Designing a nanobody against a barstar domain-containing protein

The target is a barstar (barnase inhibitor) domain-containing protein from Capnocytophaga.

Target sequence, possibly one domain of the protein: MSTYIRKNALEFHVDLRNVNNERAFLSKMKETFALPDYFGYTLDGLDDCMQSLDWIEHQHVLAKFYHLDDLREHNEALYGEIRKSLDLYRTYWAGNPDPDKNVQFEY

Starting nanobody, numbered sequentially like the target: EVQLVESGGGQVETGGSLRLSCQASGSISSIGLVAWFRQRPGKEREFVATIFIGDGDATYGSSVKGRFTISRDNAKSTVYLQMNSLKPEDTAVYYCYAALDSGESWGQGTQVTVSS

Folding the sequences together gives this model.
Amino acid sequence: MSTYIRKNALEFHVDLRNVNNERAFLSKMKETFALPDYFGYTLDGLDDCMQSLDWIEHQHVLAKFYHLDDLREHNEALYGEIRKSLDLYRTYWAGNPDPDKNVQFEY
Amino acid sequence: EVQLVESGGGQVETGGSLRLSCQASGSISSIGLVAWFRQRPGKEREFVATIFIGDGDATYGSSVKGRFTISRDNAKSTVYLQMNSLKPEDTAVYYCYAALDSGESWGQGTQVTVSS
């Protein structure tokens, strides 16, 4: 993609330093991405939301996650859960499933 | 680096079956998940299926759910896509994809043609 398209990207920044459990992660995601009110605070519900992003009108979206590696040091199980979710979302959007929306993940 | 090589594509009649293979080589310990995508003529790539290498958990696109099965053979560093009840709209180039610790890898694609 060309440089000017990156200038139009909407960026979401998720700091994981104080995320200590699954509910805290889900709450941070709800707040950061303004997940719809029907979001029920489950990982399955998060997957559905992150694989649509239809309430976000921007054509180019960049989601950045910080300090994921720090989480591995004190909560390896939660790290594994979050990493699994992020890998799924990166993979889903790598195939350009919506011609009008490009979504990239950095973690 | 990871290299992915697809095989098993070909021509088949409507209702038929094919099994695609994706063999990984190189730094394969860095692979967390493998996916299949397809690109139909004149369309964008679309997600088909994914499998997590560690636990075998699988996810499917809605157009293939119930007809396609993704599986893994970690001893052979190979992921399979079993495609049953094929339809003409399944005609596409099928690409293998791997999500790595940092970055990704794509195969070169294998053609599947479903005749009516």

All structures and binding effects described here are computed, not measured.

1. A35E+D57E+T59E+E104F spans the binder's three CDR loops. Asp57 packs against and forms a salt bridge with target Lys84, while Ala35, Thr59 and Glu104 graze target Thr91, Leu88 and Ala94, respectively. This variant is predicted to greatly underperform the parent sequence, here the starting design, and is dropped. It has no reliable docked structure, but charges placed near largely nonpolar surface may be costly to bury.

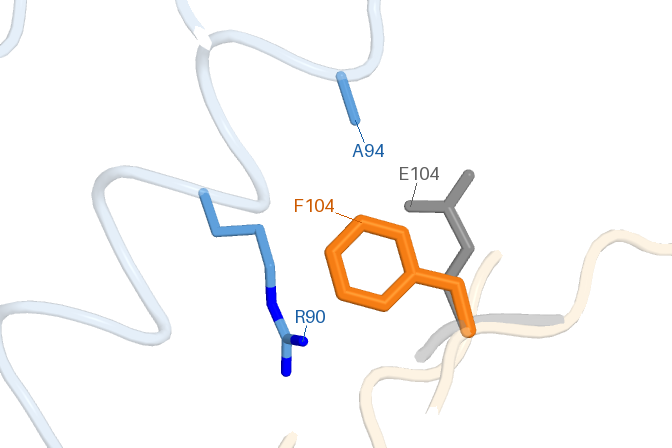
E104F near target Arg90 and Ala94, overlaid on the parent's pose, with the old side chain gray, the new one orange and target residues blue. The close-ups each come from a single predicted structure, whose polar contacts are dashed; the discussion ignores those that don't recur across predictions.

2. L33D+D55H+A99V alters binder Leu33, which rests on target Asp87 and Thr91; Asp55, a second salt-bridge partner of target Lys84; and Ala99, which brushes target Arg90 and Thr91. Predicted affinity falls, so the parent sequence stays. The pose is uncertain, though an aspartate at 33 would plausibly repel target Asp87.

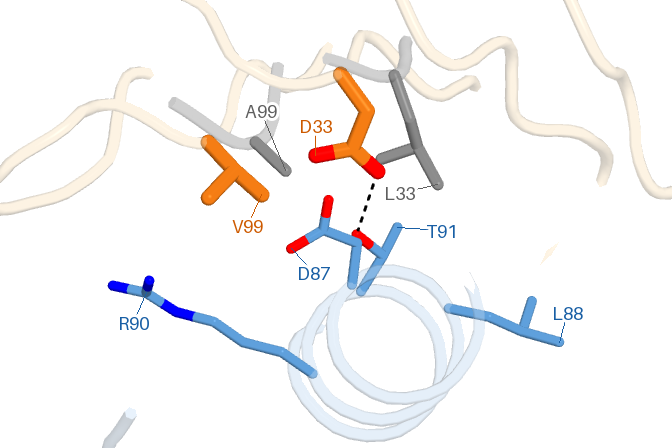
L33D and A99V beside target Asp87, Leu88, Arg90 and Thr91.

3. F52Y+D55S+D57R+T59D rewrites CDR2, where Phe52, Asp55 and Asp57 gather around target Lys84 and Thr59 skims target Leu88. The combination is a large setback for predicted binding and is discarded. No dependable complex emerges. Removing both acidic partners of the lysine and putting a positive charge nearby is a likely cause.

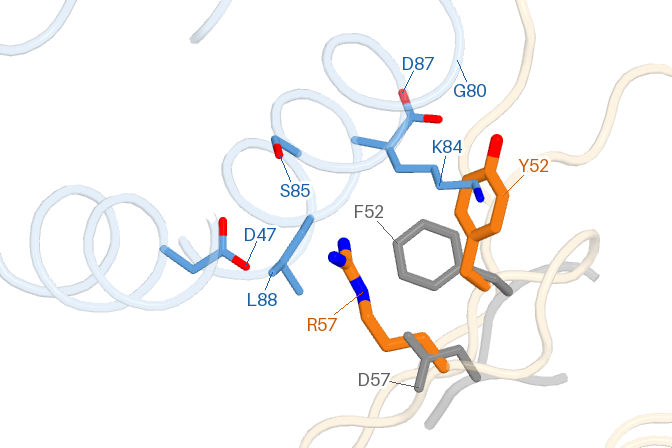
F52Y and D57R with target residues including Lys84, Asp87 and Leu88.

4. T50Q+F52Y+Y97S replaces Thr50 in CDR2, lightly touching target Leu88 and Thr91; Phe52, lying against target Lys84; and Tyr97 in CDR3, covering target Thr91 and Ala94. These mutations are expected to weaken binding greatly and are not kept. The binder cannot be placed with confidence, perhaps because each mutation makes its contact surface less hydrophobic.

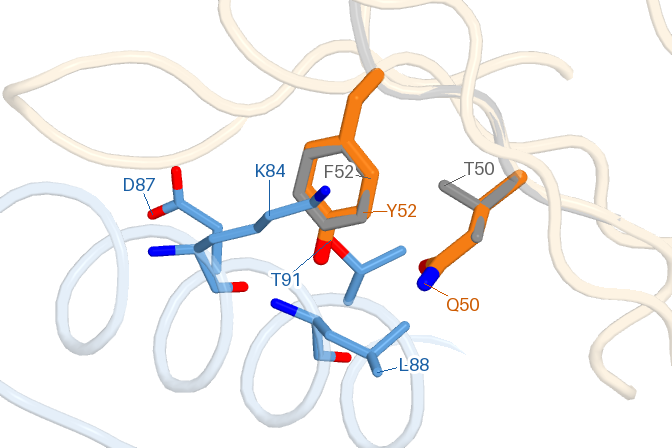
F52Y and T50Q, overlaid on the parent's pose, near target Lys84, Asp87, Leu88 and Thr91.

5. F52V+G103D removes the binder's ring from target Lys84 and adds a side chain at CDR3 Gly103, whose backbone hydrogen-bonds to target Arg90. The variant is predicted to fall far short of the parent sequence, which remains. Its docking is unresolved. Valine may be too short to cover the lysine's hydrocarbon stem, but the two mutations cannot be separated.

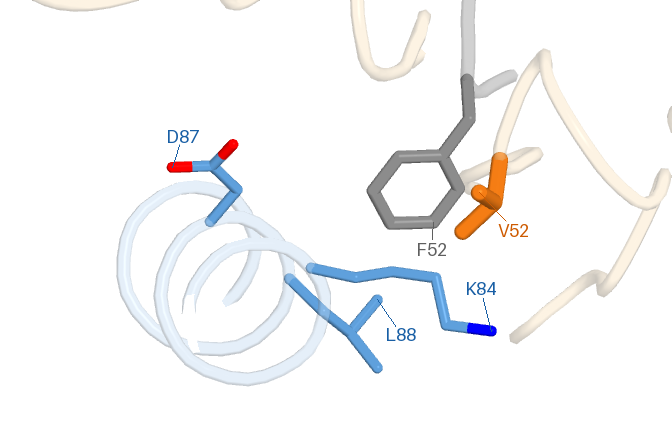
F52V facing target Lys84, Asp87 and Leu88.

6. G32N+Y97F changes Gly32 in CDR1, which has no stable contact, and takes the hydroxyl off binder Tyr97, which sits on target Thr91 and Ala94. Predicted affinity rises, and this variant becomes the parent sequence. Binder Asn32 hydrogen-bonds to target Asp87, while Phe97 preserves the ring's packing. The added bond, the less polar ring or both could be responsible.

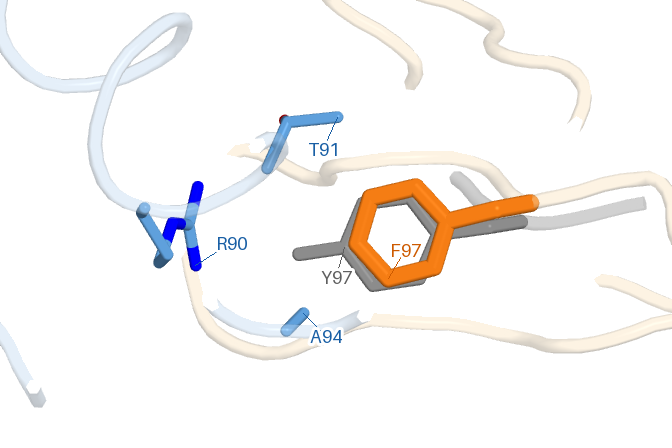
Y97F beside target Arg90, Thr91 and Ala94.

7. L33Y+D55F+G103A affects the binder's leucine on target Asp87 and Thr91, one salt bridge to target Lys84, and the glycine bonded to target Arg90. In the prediction this is a major setback, and the parent sequence stands. There is no trustworthy pose to inspect, but tyrosine may crowd the target helix, and phenylalanine cannot pair with a charge.

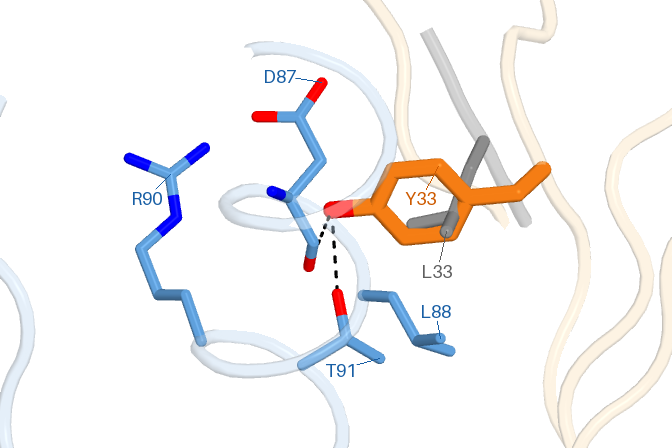
L33Y near target Asp87, Leu88, Arg90 and Thr91.

8. L33Y+A99Y+G103D enlarges three binder residues: Leu33 on target Asp87 and Thr91, Ala99 just reaching target Arg90 and Thr91, and Gly103 bonded to that arginine. It is expected to weaken binding sharply and is set aside. The complex is again poorly defined. Two tyrosines aimed at the same stretch of helix may simply not fit.

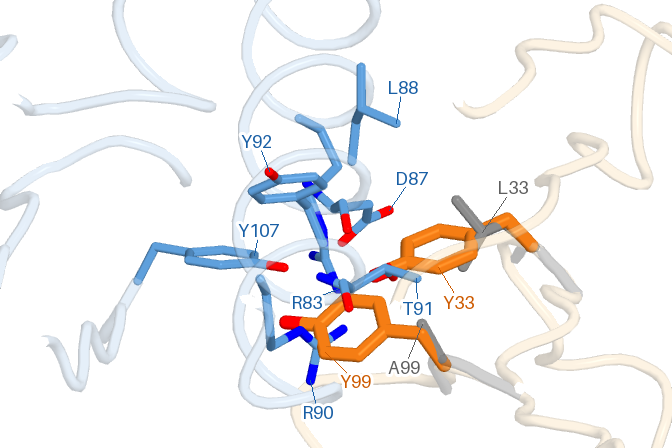
L33Y and A99Y, overlaid on the parent's pose, with target residues including Asp87, Arg90 and Thr91.

9. D57Q+T59G neutralizes a CDR2 salt-bridge partner of target Lys84 and removes the side chain that brushes target Leu88. The variant is predicted to underperform the parent sequence and is dropped. Binder Gln57 hydrogen-bonds to the lysine, Gly59 makes no lasting contact, and framework Phe37 gains packing on target Ala94. A neutral hydrogen bond is probably a poor substitute for the charge pair.

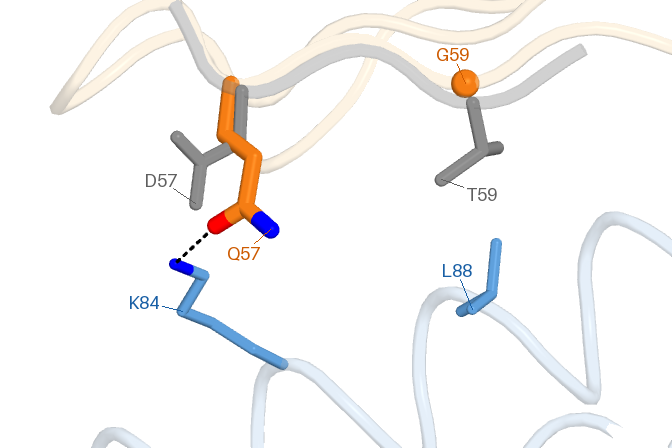
D57Q and T59G beside target Lys84 and Leu88.

10. V34I+F97L+A99L involves CDR1 Val34, with no steady contact; CDR3 Phe97, on target Thr91 and Ala94; and CDR3 Ala99, at the edge of target Arg90 and Thr91. Predicted affinity rises greatly, making this the new parent sequence. Binder Leu99 packs on target Asp87 and Arg90, Leu97 only grazes the old ring's partners, and Ile34 stays out of contact. Binder Asp101 also gains a salt bridge to target Arg83, and Glu104 settles on target Ala94. Shifting bulk from 97 to 99 may seat the loop better.

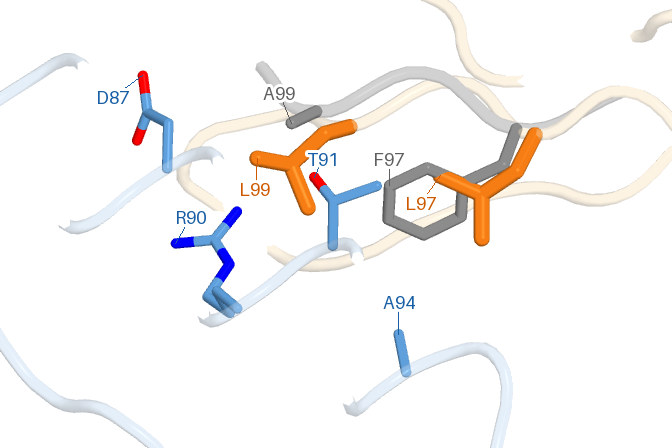
A99L and F97L with target Asp87, Arg90, Thr91 and Ala94.

11. D57Q+L97Y+L99Q+D101S replaces the binder aspartates paired with target Lys84 and Arg83, Leu97 near target Thr91 and Ala94, and Leu99 on target Asp87 and Arg90. The set is a severe setback for modelled binding and is not kept. No clear binding mode is found. Giving up two salt bridges and a hydrophobic contact together could account for this.

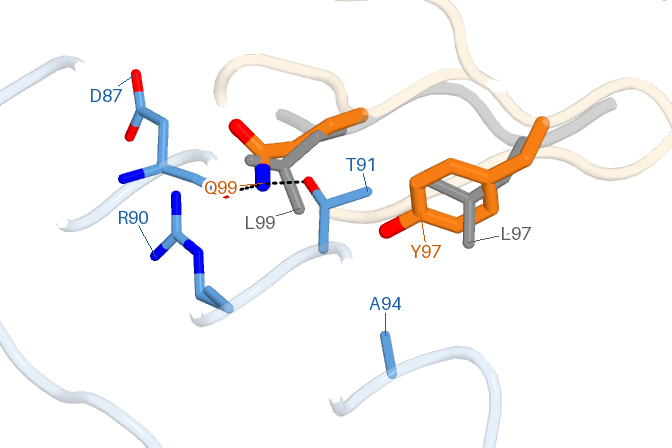
L99Q and L97Y near target Asp87, Arg90, Thr91 and Ala94.

12. I34V+F52W+L99N shortens the binder's noncontacting Ile34, enlarges the ring on target Lys84, and replaces the leucine on target Asp87 and Arg90. It is expected to weaken binding, so the parent sequence stays. Binder Trp52 packs on target Lys84 and Leu88, Asn99 hydrogen-bonds to target Arg90 and Thr91, and Glu104 pairs with that arginine. Polar bonds must compete with water, so they may not repay the lost leucine packing, though Val34 or Trp52 could also contribute.

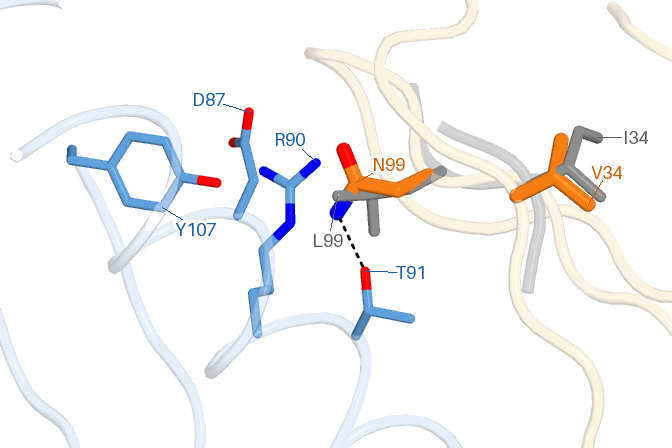
L99N and I34V with target Asp87, Arg90, Thr91 and Tyr107.

13. N32K+L99A+D101E changes binder Asn32, now only brushing target Arg83 and Asp87; Leu99, on target Asp87 and Arg90; and Asp101, paired with target Arg83. The variant is predicted to trail the parent sequence and is discarded. Binder Lys32 merely grazes target Asp87, Ala99 packs on target Thr91, and Glu101 keeps the salt bridge. Binder Gly103 and Glu104 gain bonds to target Arg90, but Phe37 and Asp57 lose packing on target Thr91 and Lys84, respectively. Again, lost packing seems to outweigh added polar contacts.

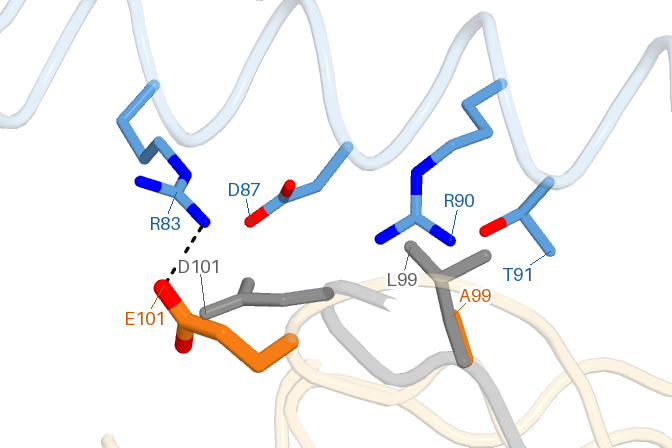
L99A and D101E beside target Arg83, Asp87, Arg90 and Thr91.

14. N32Y+L33G+D57Q+T59S alters two light binder contacts, Asn32 near target Arg83 and Asp87 and Thr59 near target Leu88. It also alters two firm ones, Leu33 on target Asp87 and Thr91 and Asp57 on target Lys84. Predicted affinity falls steeply, leaving the parent sequence in place. The pose is unreliable, but glycine probably leaves a gap where leucine sat, compounding the loss of a salt bridge.

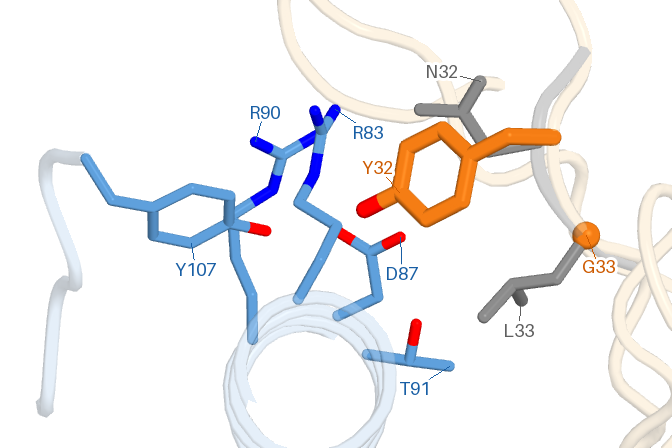
N32Y and L33G, overlaid on the parent's pose, near target Arg83, Asp87, Arg90 and Thr91.

15. I34V+L97Y+S102L changes binder Ile34 and Ser102, neither in steady contact, and Leu97, which skims target Thr91 and Ala94. The combination is a predicted setback and is dropped. Binder Tyr97 packs on target Thr91 and Thr59 on target Leu88, while positions 34 and 102 still make no stable contact. However, binder Arg45, Leu100 and Asp101 lose their bonds to target Gly95, Arg90 and Arg83, respectively. The larger ring may displace its neighbors.

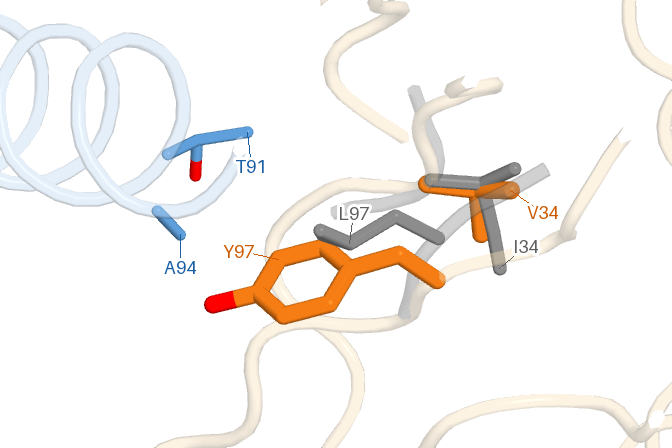
L97Y and I34V with target Thr91 and Ala94.

16. A35L+D57N enlarges the CDR1 alanine that just reaches target Thr91 and neutralizes a binder aspartate paired with target Lys84. It is expected to weaken binding greatly and is not adopted. No convincing complex is obtained. Asparagine keeps aspartate's shape, so lost charge is one suspect, and crowding at 35 is another.

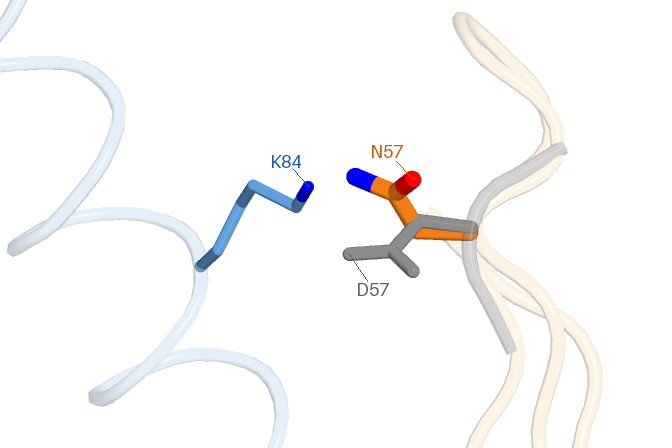
D57N beside target Lys84, overlaid on the parent's pose.

17. T50L+F52W+L99I+G103N changes binder Thr50, now packed on target Leu88; Phe52, on target Lys84; Leu99, on target Asp87 and Arg90; and Gly103, now only grazing that arginine. The variant is predicted to outperform the parent sequence and replaces it. Binder Leu50 covers target Leu88 and Thr91, while Trp52 packs on target Lys84 and Asp87 and hydrogen-bonds to the latter. Binder Ile99 rests on target Arg90 and Thr91, and the Asn103 backbone bonds to the arginine. Binder Asp57 and Glu104 lose some packing, but fuller coverage of the helix probably outweighs this. No single mutation can be credited.

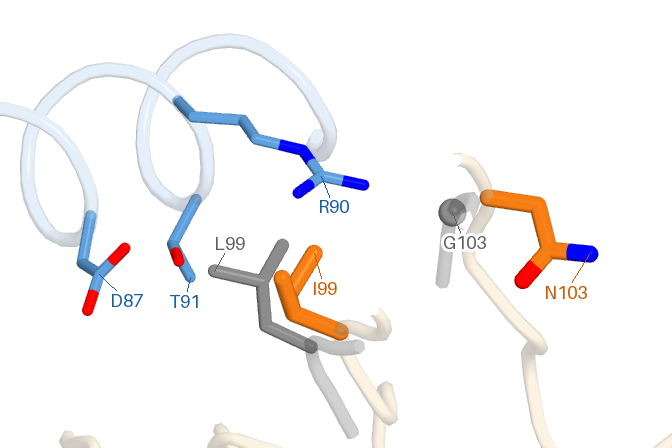
L99I and G103N near target Asp87, Arg90 and Thr91.

18. L50I+D55F+S102N replaces binder Leu50 on target Leu88 and Thr91, Asp55 paired with target Lys84, and Ser102 at the fringe of target Arg90. Predicted affinity falls, and the parent sequence is retained. Binder Ile50 and Asn102 keep their predecessors' contacts, Trp52 gains packing on target Leu88, and Phe55 lies against the lysine. The lost salt bridge is the likeliest cause.

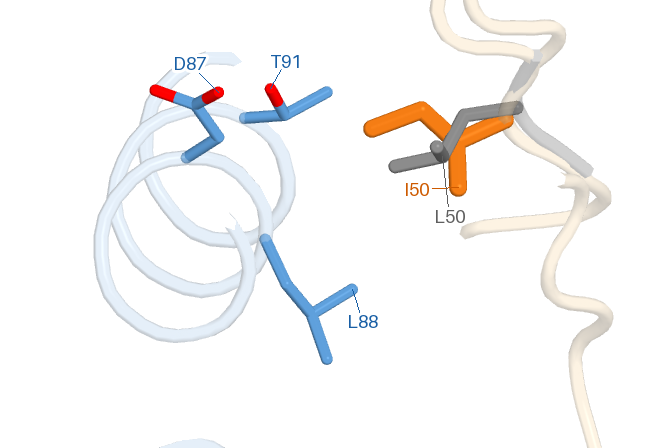
L50I facing target Asp87, Leu88 and Thr91.

The best design is variant 17, which carries G32N+V34I+T50L+F52W+Y97L+A99I+G103N relative to the start. It has a confidently modelled interface and is predicted to bind far better than the starting nanobody.

Final sequence: EVQLVESGGGQVETGGSLRLSCQASGSISSINLIAWFRQRPGKEREFVALIWIGDGDATYGSSVKGRFTISRDNAKSTVYLQMNSLKPEDTAVYYCLAILDSNESWGQGTQVTVSS

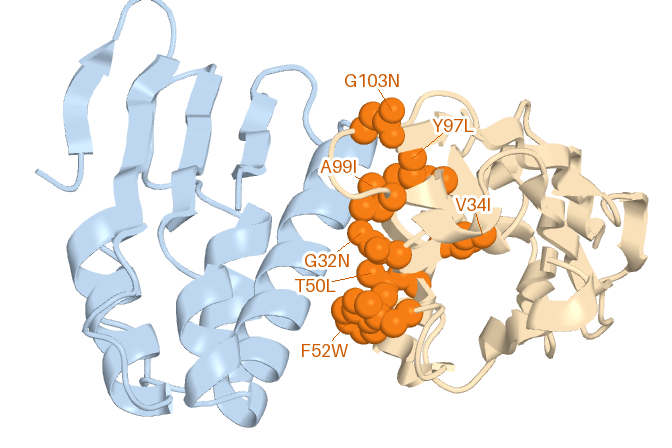
The final complex, with the target pale blue, the binder pale orange and side chains that differ from the start as orange spheres.

The predictions favor a binder that covers the target helix from Lys84 to Gly95 with nonpolar side chains and meets its charges with polar partners. Around target Asp87, Leu88, Arg90 and Thr91, they favor leucine at binder positions 33 and 50 and leucine or isoleucine at 99. Framework Phe37, Phe47 and Trp106 extend this cover toward target Tyr92 and Gly95, while binder Arg45 bonds to the Gly95 backbone and Glu44 rests on target Pro99. These framework residues are never varied.

Target Lys84 is best served by aspartates at binder positions 55 and 57 and a ring at 52, where tryptophan can also bond to target Asp87. Target Arg90 takes backbone hydrogen bonds from binder residues 100, 101 and 103 and a salt bridge from Glu104.

The predictions disfavor replacing binder Leu33, Asp55 or Asp57, enlarging Ala35, putting a polar side chain at 99, and restoring tyrosine at 97 once 99 is large. Because every variant combines mutations, these preferences are inferred from recurring patterns rather than established one residue at a time.